The target is an aminoglycoside phosphotransferase family protein from Macrococcus bohemicus.

Target sequence: MCITTDETTYILMEHMKGSMLYEQYSKLKILDQIDFINQYEYSDNRVGYINDLKPDFKIFLKDELELERLVIDDYFDCEELFDALDTVALPEEAPKYVHGDFGYHNFIIQKEVLSVIDPTPMQNLILYELLFLYCSSPYDINDETLRAYYHYYLKYSWIDDKDFLIYASIIMALRLSTSTRHHPEDTAQYVTLLNELFKTV

Starting nanobody (VHH), numbered sequentially along the chain: DVQLVESGGGLVQPGGSLRLSCAASESTLSRYRIAWYRQGPGEQRELVAVITRNGLEVYADSVKGRFTISRDNAKNMVYLLMSNLRPEDTAVYYCNRRARGPWGQGTQVTVSS

Computed backbone of the complex, before any changes:
């Protein structure tokens, strides 16, 4: 590795506005700064990645769980998640064009102001976007923050609190699977959180 | 469903130790992650420890450093070794592969002077 390479990397980092968001950053503070999702445009009724749109949100989640089943099943009974998904109501929310990779790893902070980068465009619910964000860090997950995110979502569409918890559990299980590949130090915490969250459903 | 039977509970003084056992009658436990939960008087059931299929051990903060979950494939058993017991560890203890039940009878642990 040459000096020019190191200097180029340093220069590029200095041109970034702000710094990467740390994973312990307050979930309530993020919630205060994401109202820009109100401006997302409605899509058609399909859900998923641009090249693999599904007929609805539950089918999208079933497919995502199936892709991760072998990994998740080492840590949590994936059959319980599929059973819960079969019983949960399909949300009445209409899909939108969303960021699609709306997690802590894509937030930049400068002087307490948050910005988001690197979208993976998809058609999905605000429910998915919001729960992806909530579950993208294992920290600051508790009754207070969960309730705050539930109440925030109610601005967009009604959902029963039990159904919200089922969807949160499914997305947390998907995030548990991601952690085994990219953040293995977090996996044990996700196992604890998923077990605590799902017991209340 | 896998039917699990808890045993090994009892009365113990603070600072003492107990080993709880989780047995299955009709299935091989090594194929599942197994968790211990507990429920104290008037309390909600809470997670205590998990042993995953690949051997990861996970503990609630309240029991870290004091409890050890393990399995013995030859005997088809999962264990919870509880050390340095405190009065707040008094509860009915359950093992389960599922987070929501069904639950067995459990085994009572009472930590009392």

All structures here are computed, and every statement about binding is a prediction drawn from a modeled interface, not a measurement.

The first candidate, E57L+R98Q, is predicted to boost binding. In the binder's CDR3, R98 forms a salt bridge with target D77 and lies against target E80. Q98 hydrogen-bonds to D77 instead and touches both acids, so a neutral polar side chain seems sufficient here. Position 57, in CDR2, has no stable target contact as either residue. Neither mutation can be credited separately, and both enter the working design.

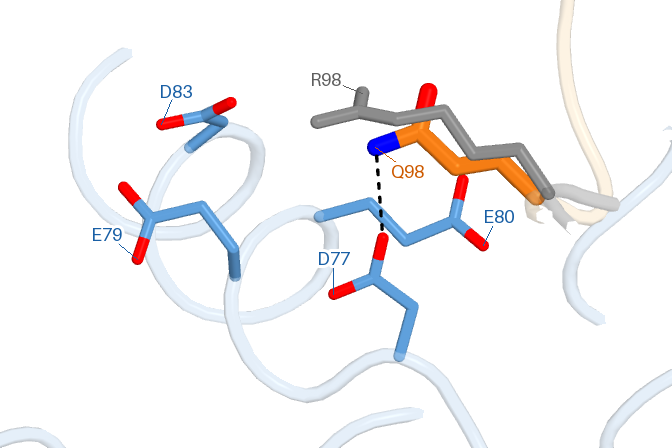
R98Q beside target D77 and E80, with the old side chain in gray, the new one in orange and target residues in blue. Throughout, dashed lines are the polar contacts of just the one model drawn; a bond that most other predictions lack is treated as absent in the text.

With R53D+V58L, computed binding goes down sharply. In CDR2, R53 rests on target D73 and D74, holding the latter through a salt bridge and a backbone hydrogen bond, while V58 sits against target A188 and V191. The candidate cannot be placed reliably on the target. Aspartate would face like charges and leucine may be too large, but their effects are not separable.

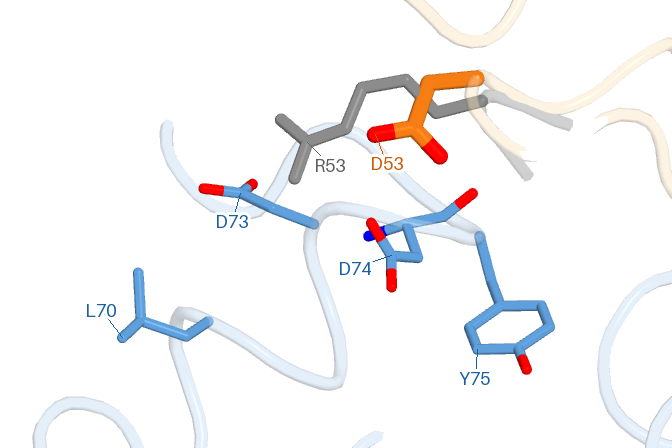
R53D, overlaid on the earlier design's pose, near target D73, D74 and Y75.

R33Q+A99S is a poorer predicted binder than the working design. R33, in CDR1, lies on target Y75 and F76 and hydrogen-bonds to target N195. A99, in CDR3, touches F76 and bonds to target E80 through its own backbone. No dependable pose emerges. The shorter reach of glutamine or a hydroxyl beside the F76 ring could be responsible.

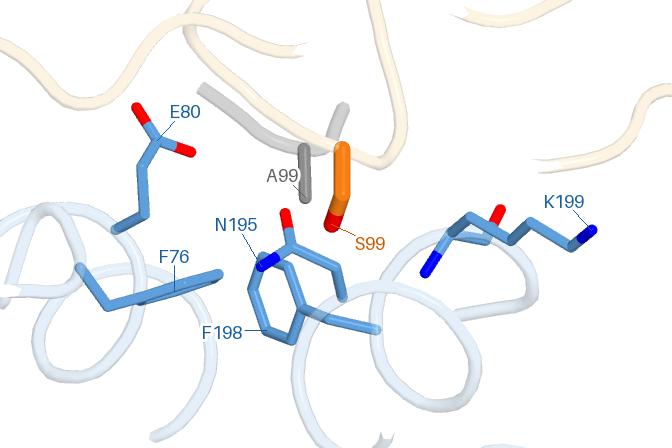
A99S among target F76, E80 and F198.

N54F+A99I is expected to reduce affinity greatly. N54, in CDR2, both touches and hydrogen-bonds to target Y75, and phenylalanine has no polar group to keep that bond. Isoleucine adds branched bulk where A99 meets target F76. With the binding mode uncertain, either the lost bond or crowding remains a plausible cause.

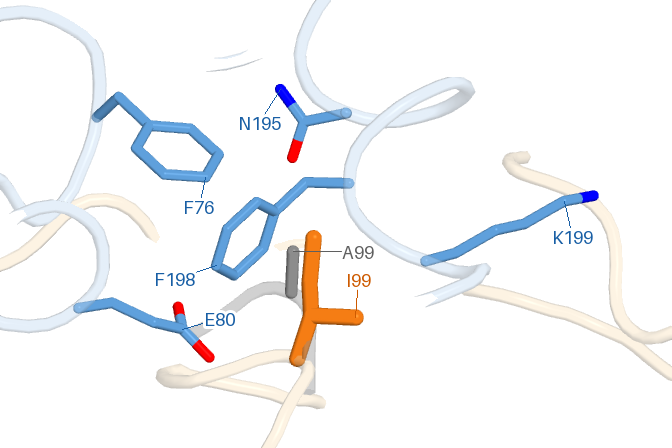
A99I with target F76, E80 and F198.

L56G is predicted to diminish binding. The CDR2 leucine lies against target Y75 and A188, whereas glycine makes no lasting contact. Binder R33 gains contacts with target D73 and D77, and binder T52 with D74, but R33 loses its bond to N195, and R53 loses its contact with D73 and its backbone bond to D74. The leucine probably supplies nonpolar surface and helps keep the loop seated.

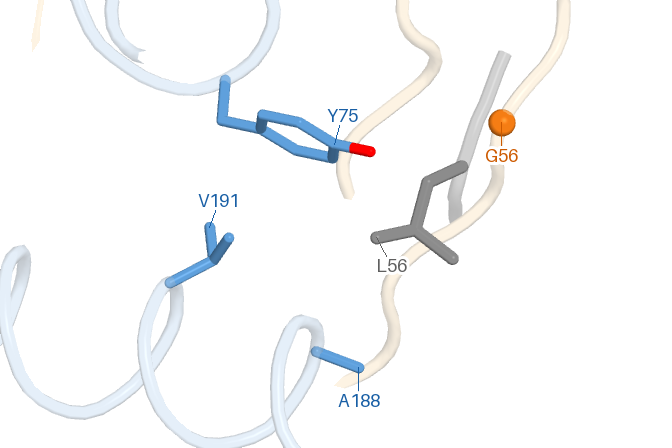
L56G next to target Y75, A188 and V191.

R33N+N54G is predicted to be severely damaging, and its placement on the target is unresolved. Asparagine is much shorter than R33 and may fail to span target Y75, F76 and N195, while glycine removes the side chain that N54 presents to Y75. Together they probably weaken the hold on this aromatic pair from both CDR1 and CDR2.

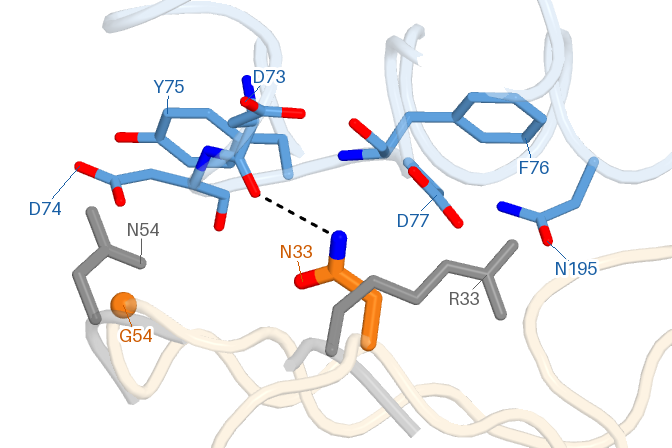
R33N+N54G around target Y75, F76 and N195.

R33Q on its own is a far poorer predicted binder, again without a trustworthy pose. This isolates the arginine as important, probably because its long chain can lie along target Y75 and F76 while still bonding to N195. The contacts do not explain why the predicted loss is milder when A99S accompanies it.

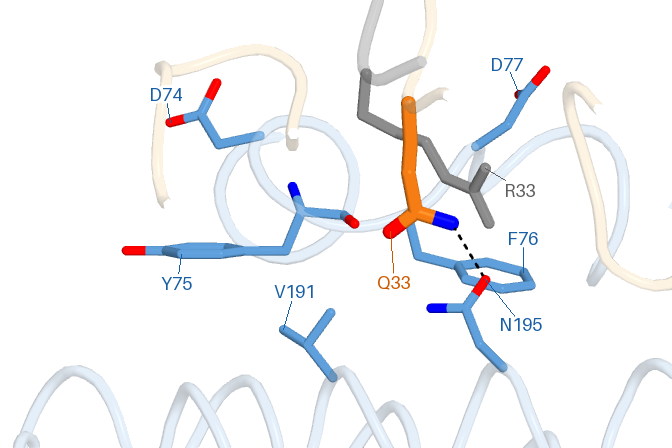
R33Q near target Y75, F76 and N195.

Computed binding falls steeply with V58Q+Q98K, for which no convincing pose is found. Glutamine puts a longer, polar side chain where V58 meets the nonpolar target residues A188 and V191. Lysine replaces the amide that bonds to target D77, although its charge should suit that acid. Since V58L also appears in a much weaker candidate, limited room at position 58 is a reasonable but unisolated explanation.

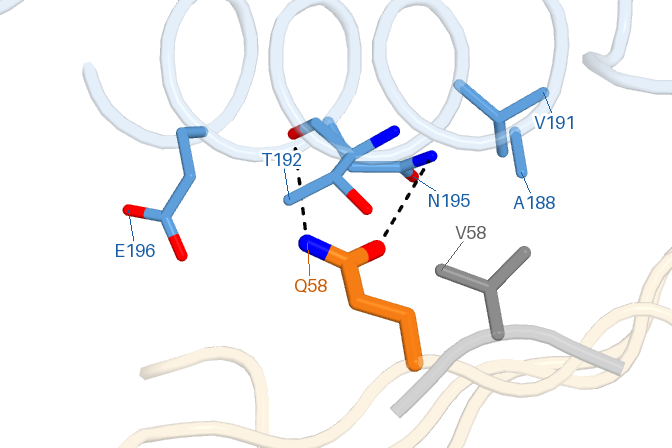
V58Q facing target A188, V191 and T192.

T52N+L56R is expected to reduce affinity by a wide margin. In CDR2, T52 touches target Y75, and L56 touches both Y75 and A188. The replacements are more polar, and arginine brings a long, charged chain to a largely nonpolar patch. That mismatch may be the cause, though the candidate yields no reliable complex in which to check it.

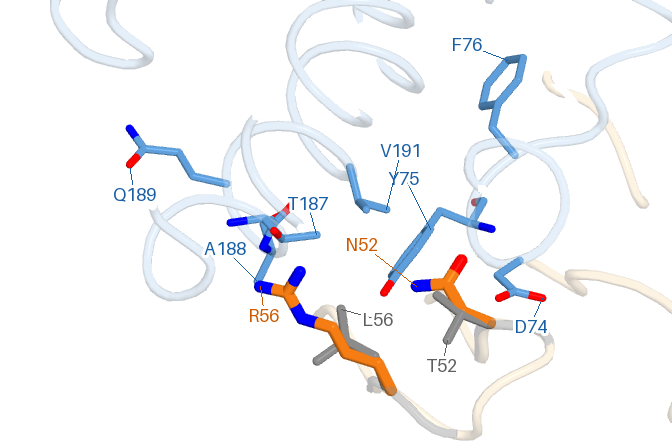
T52N+L56R, overlaid on the earlier design's pose, beside target Y75, A188 and V191.

L56M+R100I is predicted to diminish binding strongly, leaving the pose in doubt. Methionine is nonpolar like L56 but offers a different, more flexible shape to target Y75 and A188. R100, in CDR3, stretches along target F198 and V201, with its backbone bonded to E80. Isoleucine may lack that reach, and it removes a positive charge near the acid. The loss cannot be assigned to either mutation.

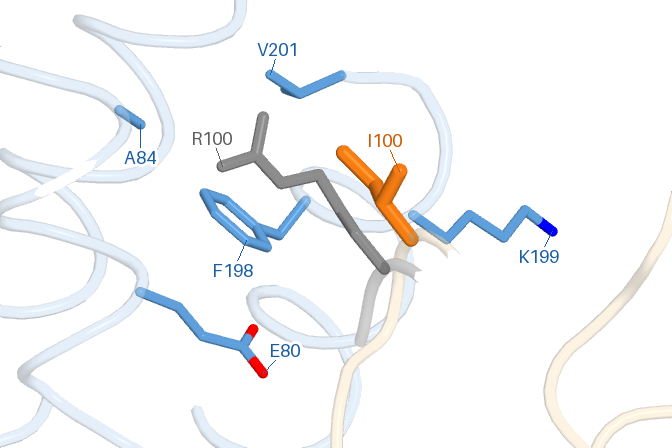
R100I with target E80, F198 and V201.

V58T is predicted to be advantageous. Threonine is close to valine in size and shape, so it keeps the contacts with target A188 and V191, and its hydroxyl adds a hydrogen bond to target T192. The interface also shifts. Framework Y37 moves its bond from the side chain of target N195 to that residue's backbone and meets target K199, while binder V50 comes against N195. Binder R33 leaves Y75, and binder R97 loses its salt bridge with D77. A new bond without added bulk is the likely benefit, and T58 joins the working design.

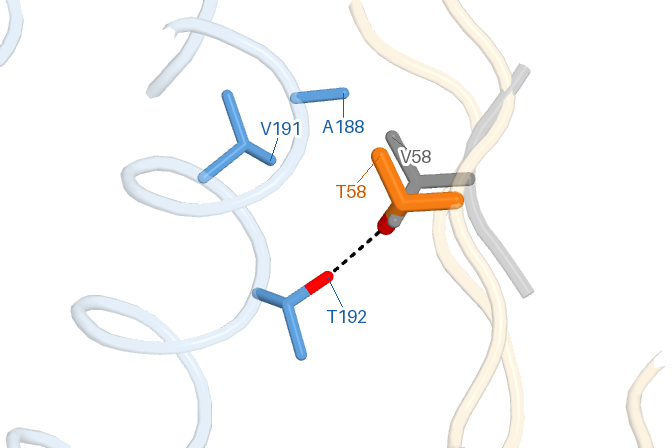
V58T beside target A188, V191 and T192.

With Y59D, computed binding goes down a long way. This CDR2 position only grazes target T192, before and after, and the one contact lost is the bond from binder Y37 to the backbone of target N195. Direct contacts hardly explain so large a drop. The tyrosine may support the binder's own structure, or an extra negative charge may be unwelcome near this acidic target.

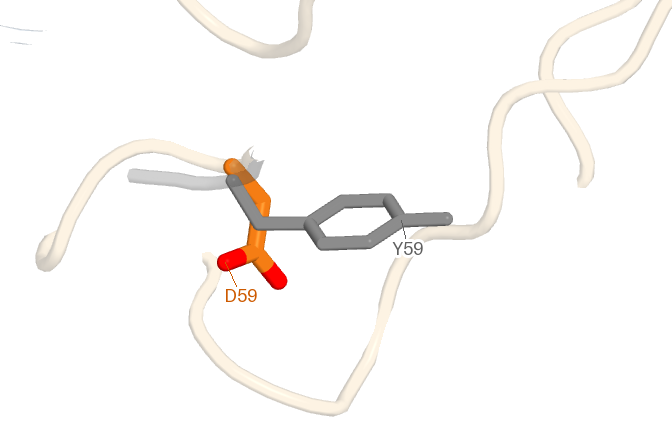
Y59D, with no target residue close enough to be drawn.

N54K+Y59I is a much poorer predicted binder and has no well-defined pose. In the working design, N54 nestles against target D74 and Y75, bonding backbone to backbone with the first and through its side chain with the second. Lysine could complement D74 in charge but is unlikely to reproduce this compact arrangement. Binder Y59, at the fringe near target T192, is also replaced again, so either change could account for the result.

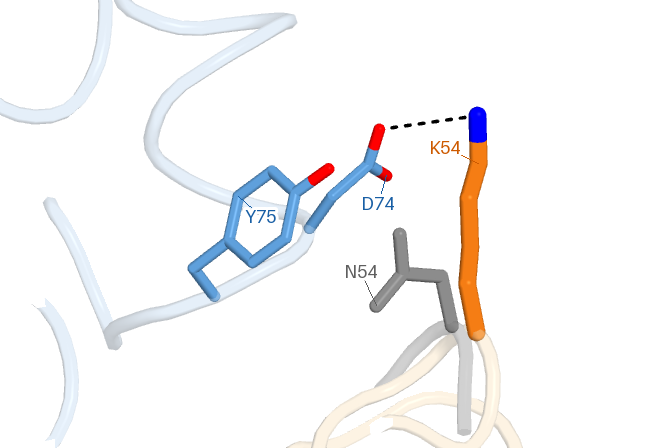
N54K next to target D74 and Y75.

T58S is expected to reduce affinity. Serine still touches target A188 and V191, keeps the hydrogen bond to T192 and even adds one to the backbone of A188. The contacts alone therefore do not account for the loss. Threonine's methyl group probably fills the space more completely or steadies the hydroxyl.

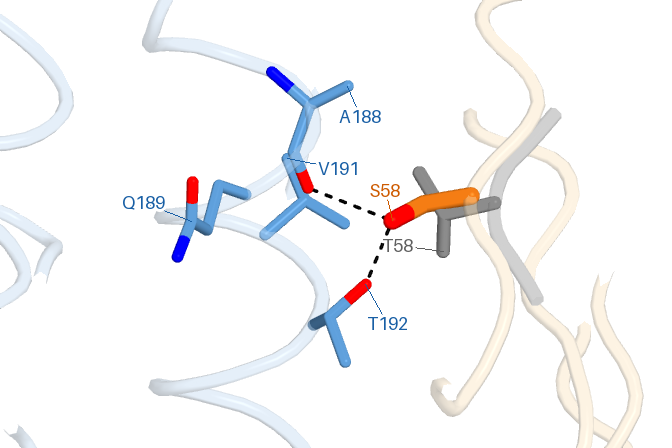
T58S among target A188, V191 and T192.

T58S+A99L is predicted to be highly damaging, with no credible placement on the target. The drop exceeds that of T58S alone, which points to a further cost from leucine. Binder A99 now sits against target F76 and F198, with its backbone bonded to E80. A tight space between these rings would be consistent with the poorer predictions for all the candidates carrying serine, isoleucine or leucine here.

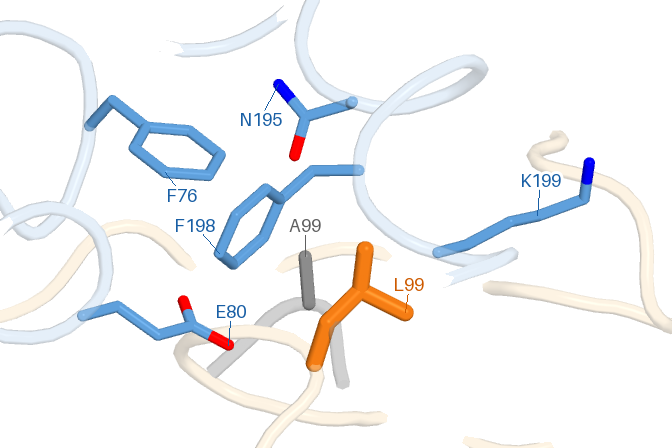
A99L, overlaid on the earlier design's pose, near target F76, E80 and F198.

T52V+L57I is predicted to enhance affinity. Binder T52 touches target Y75 and V191, while V52 keeps Y75 and meets D74 in place of V191. Exchanging a hydroxyl for a methyl may suit the neighboring aromatic ring. Position 57 still makes no persistent target contact, so any effect of isoleucine is presumably indirect. The gain belongs to the pair, and both mutations are kept.

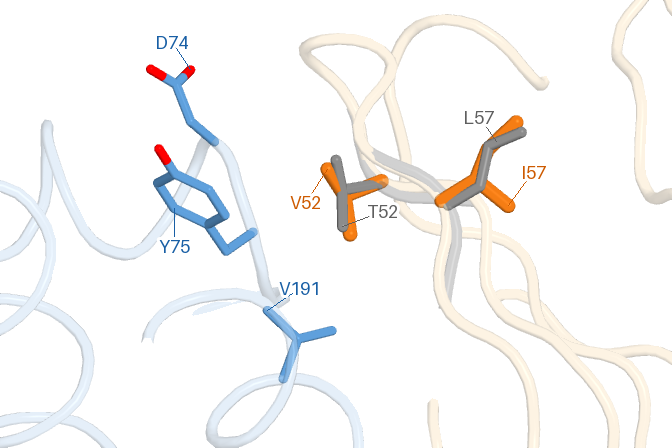
T52V+L57I with target D74, Y75 and V191.

This last working design is the best overall, carrying T52V+E57I+V58T+R98Q relative to the start. It is a far better predicted binder than the starting nanobody, although its modeled interface is only moderately certain.

Final sequence: DVQLVESGGGLVQPGGSLRLSCAASESTLSRYRIAWYRQGPGEQRELVAVIVRNGLITYADSVKGRFTISRDNAKNMVYLLMSNLRPEDTAVYYCNRQARGPWGQGTQVTVSS

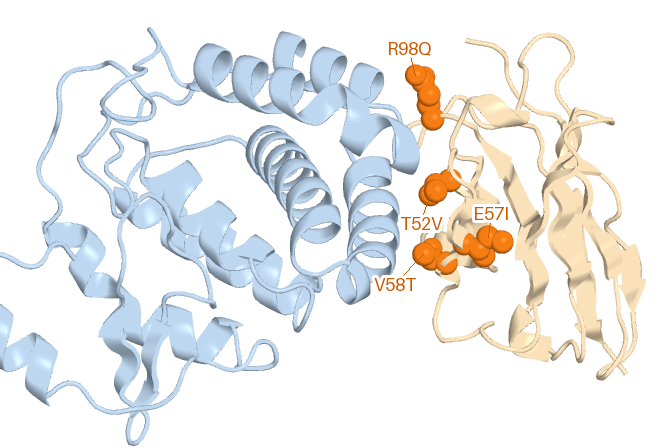
The whole final complex, with the target in pale blue, the binder in pale orange and side chains that differ from the start as orange spheres.

The predictions favor close-fitting side chains around the target's D74–D77 stretch and the helix running from A188 to K199. The clearest preferences are arginine at binder position 33, reaching F76 and N195, leucine rather than glycine at 56, against A188, and threonine at 58, which combines nonpolar contact with a bond to T192. Framework Y37 and L47, together with V50, cover more of that helix, though none of them is varied.

Evidence from paired mutations favors a small nonpolar residue at binder position 52, with R53 and a compact, hydrogen-bonding N54 at target D74 and Y75. In CDR3, it favors a neutral amide at 98 for target D77, alanine at 99 against F76 and F198, and a long arginine at 100 along F198 and V201, with the backbone of the latter two bonded to E80. Isoleucine at 57 and tyrosine at 59 are favored despite little or no direct contact.

The predictions argue against shortening R33, adding bulk at 58 or 99, stripping nonpolar surface from 56 or 58, and placing acids at 53 or 59. Although this target surface is rich in acids, candidates that introduce lysine or arginine all fare worse in the models, so shape and well-placed hydrogen bonds appear to matter more than added positive charge.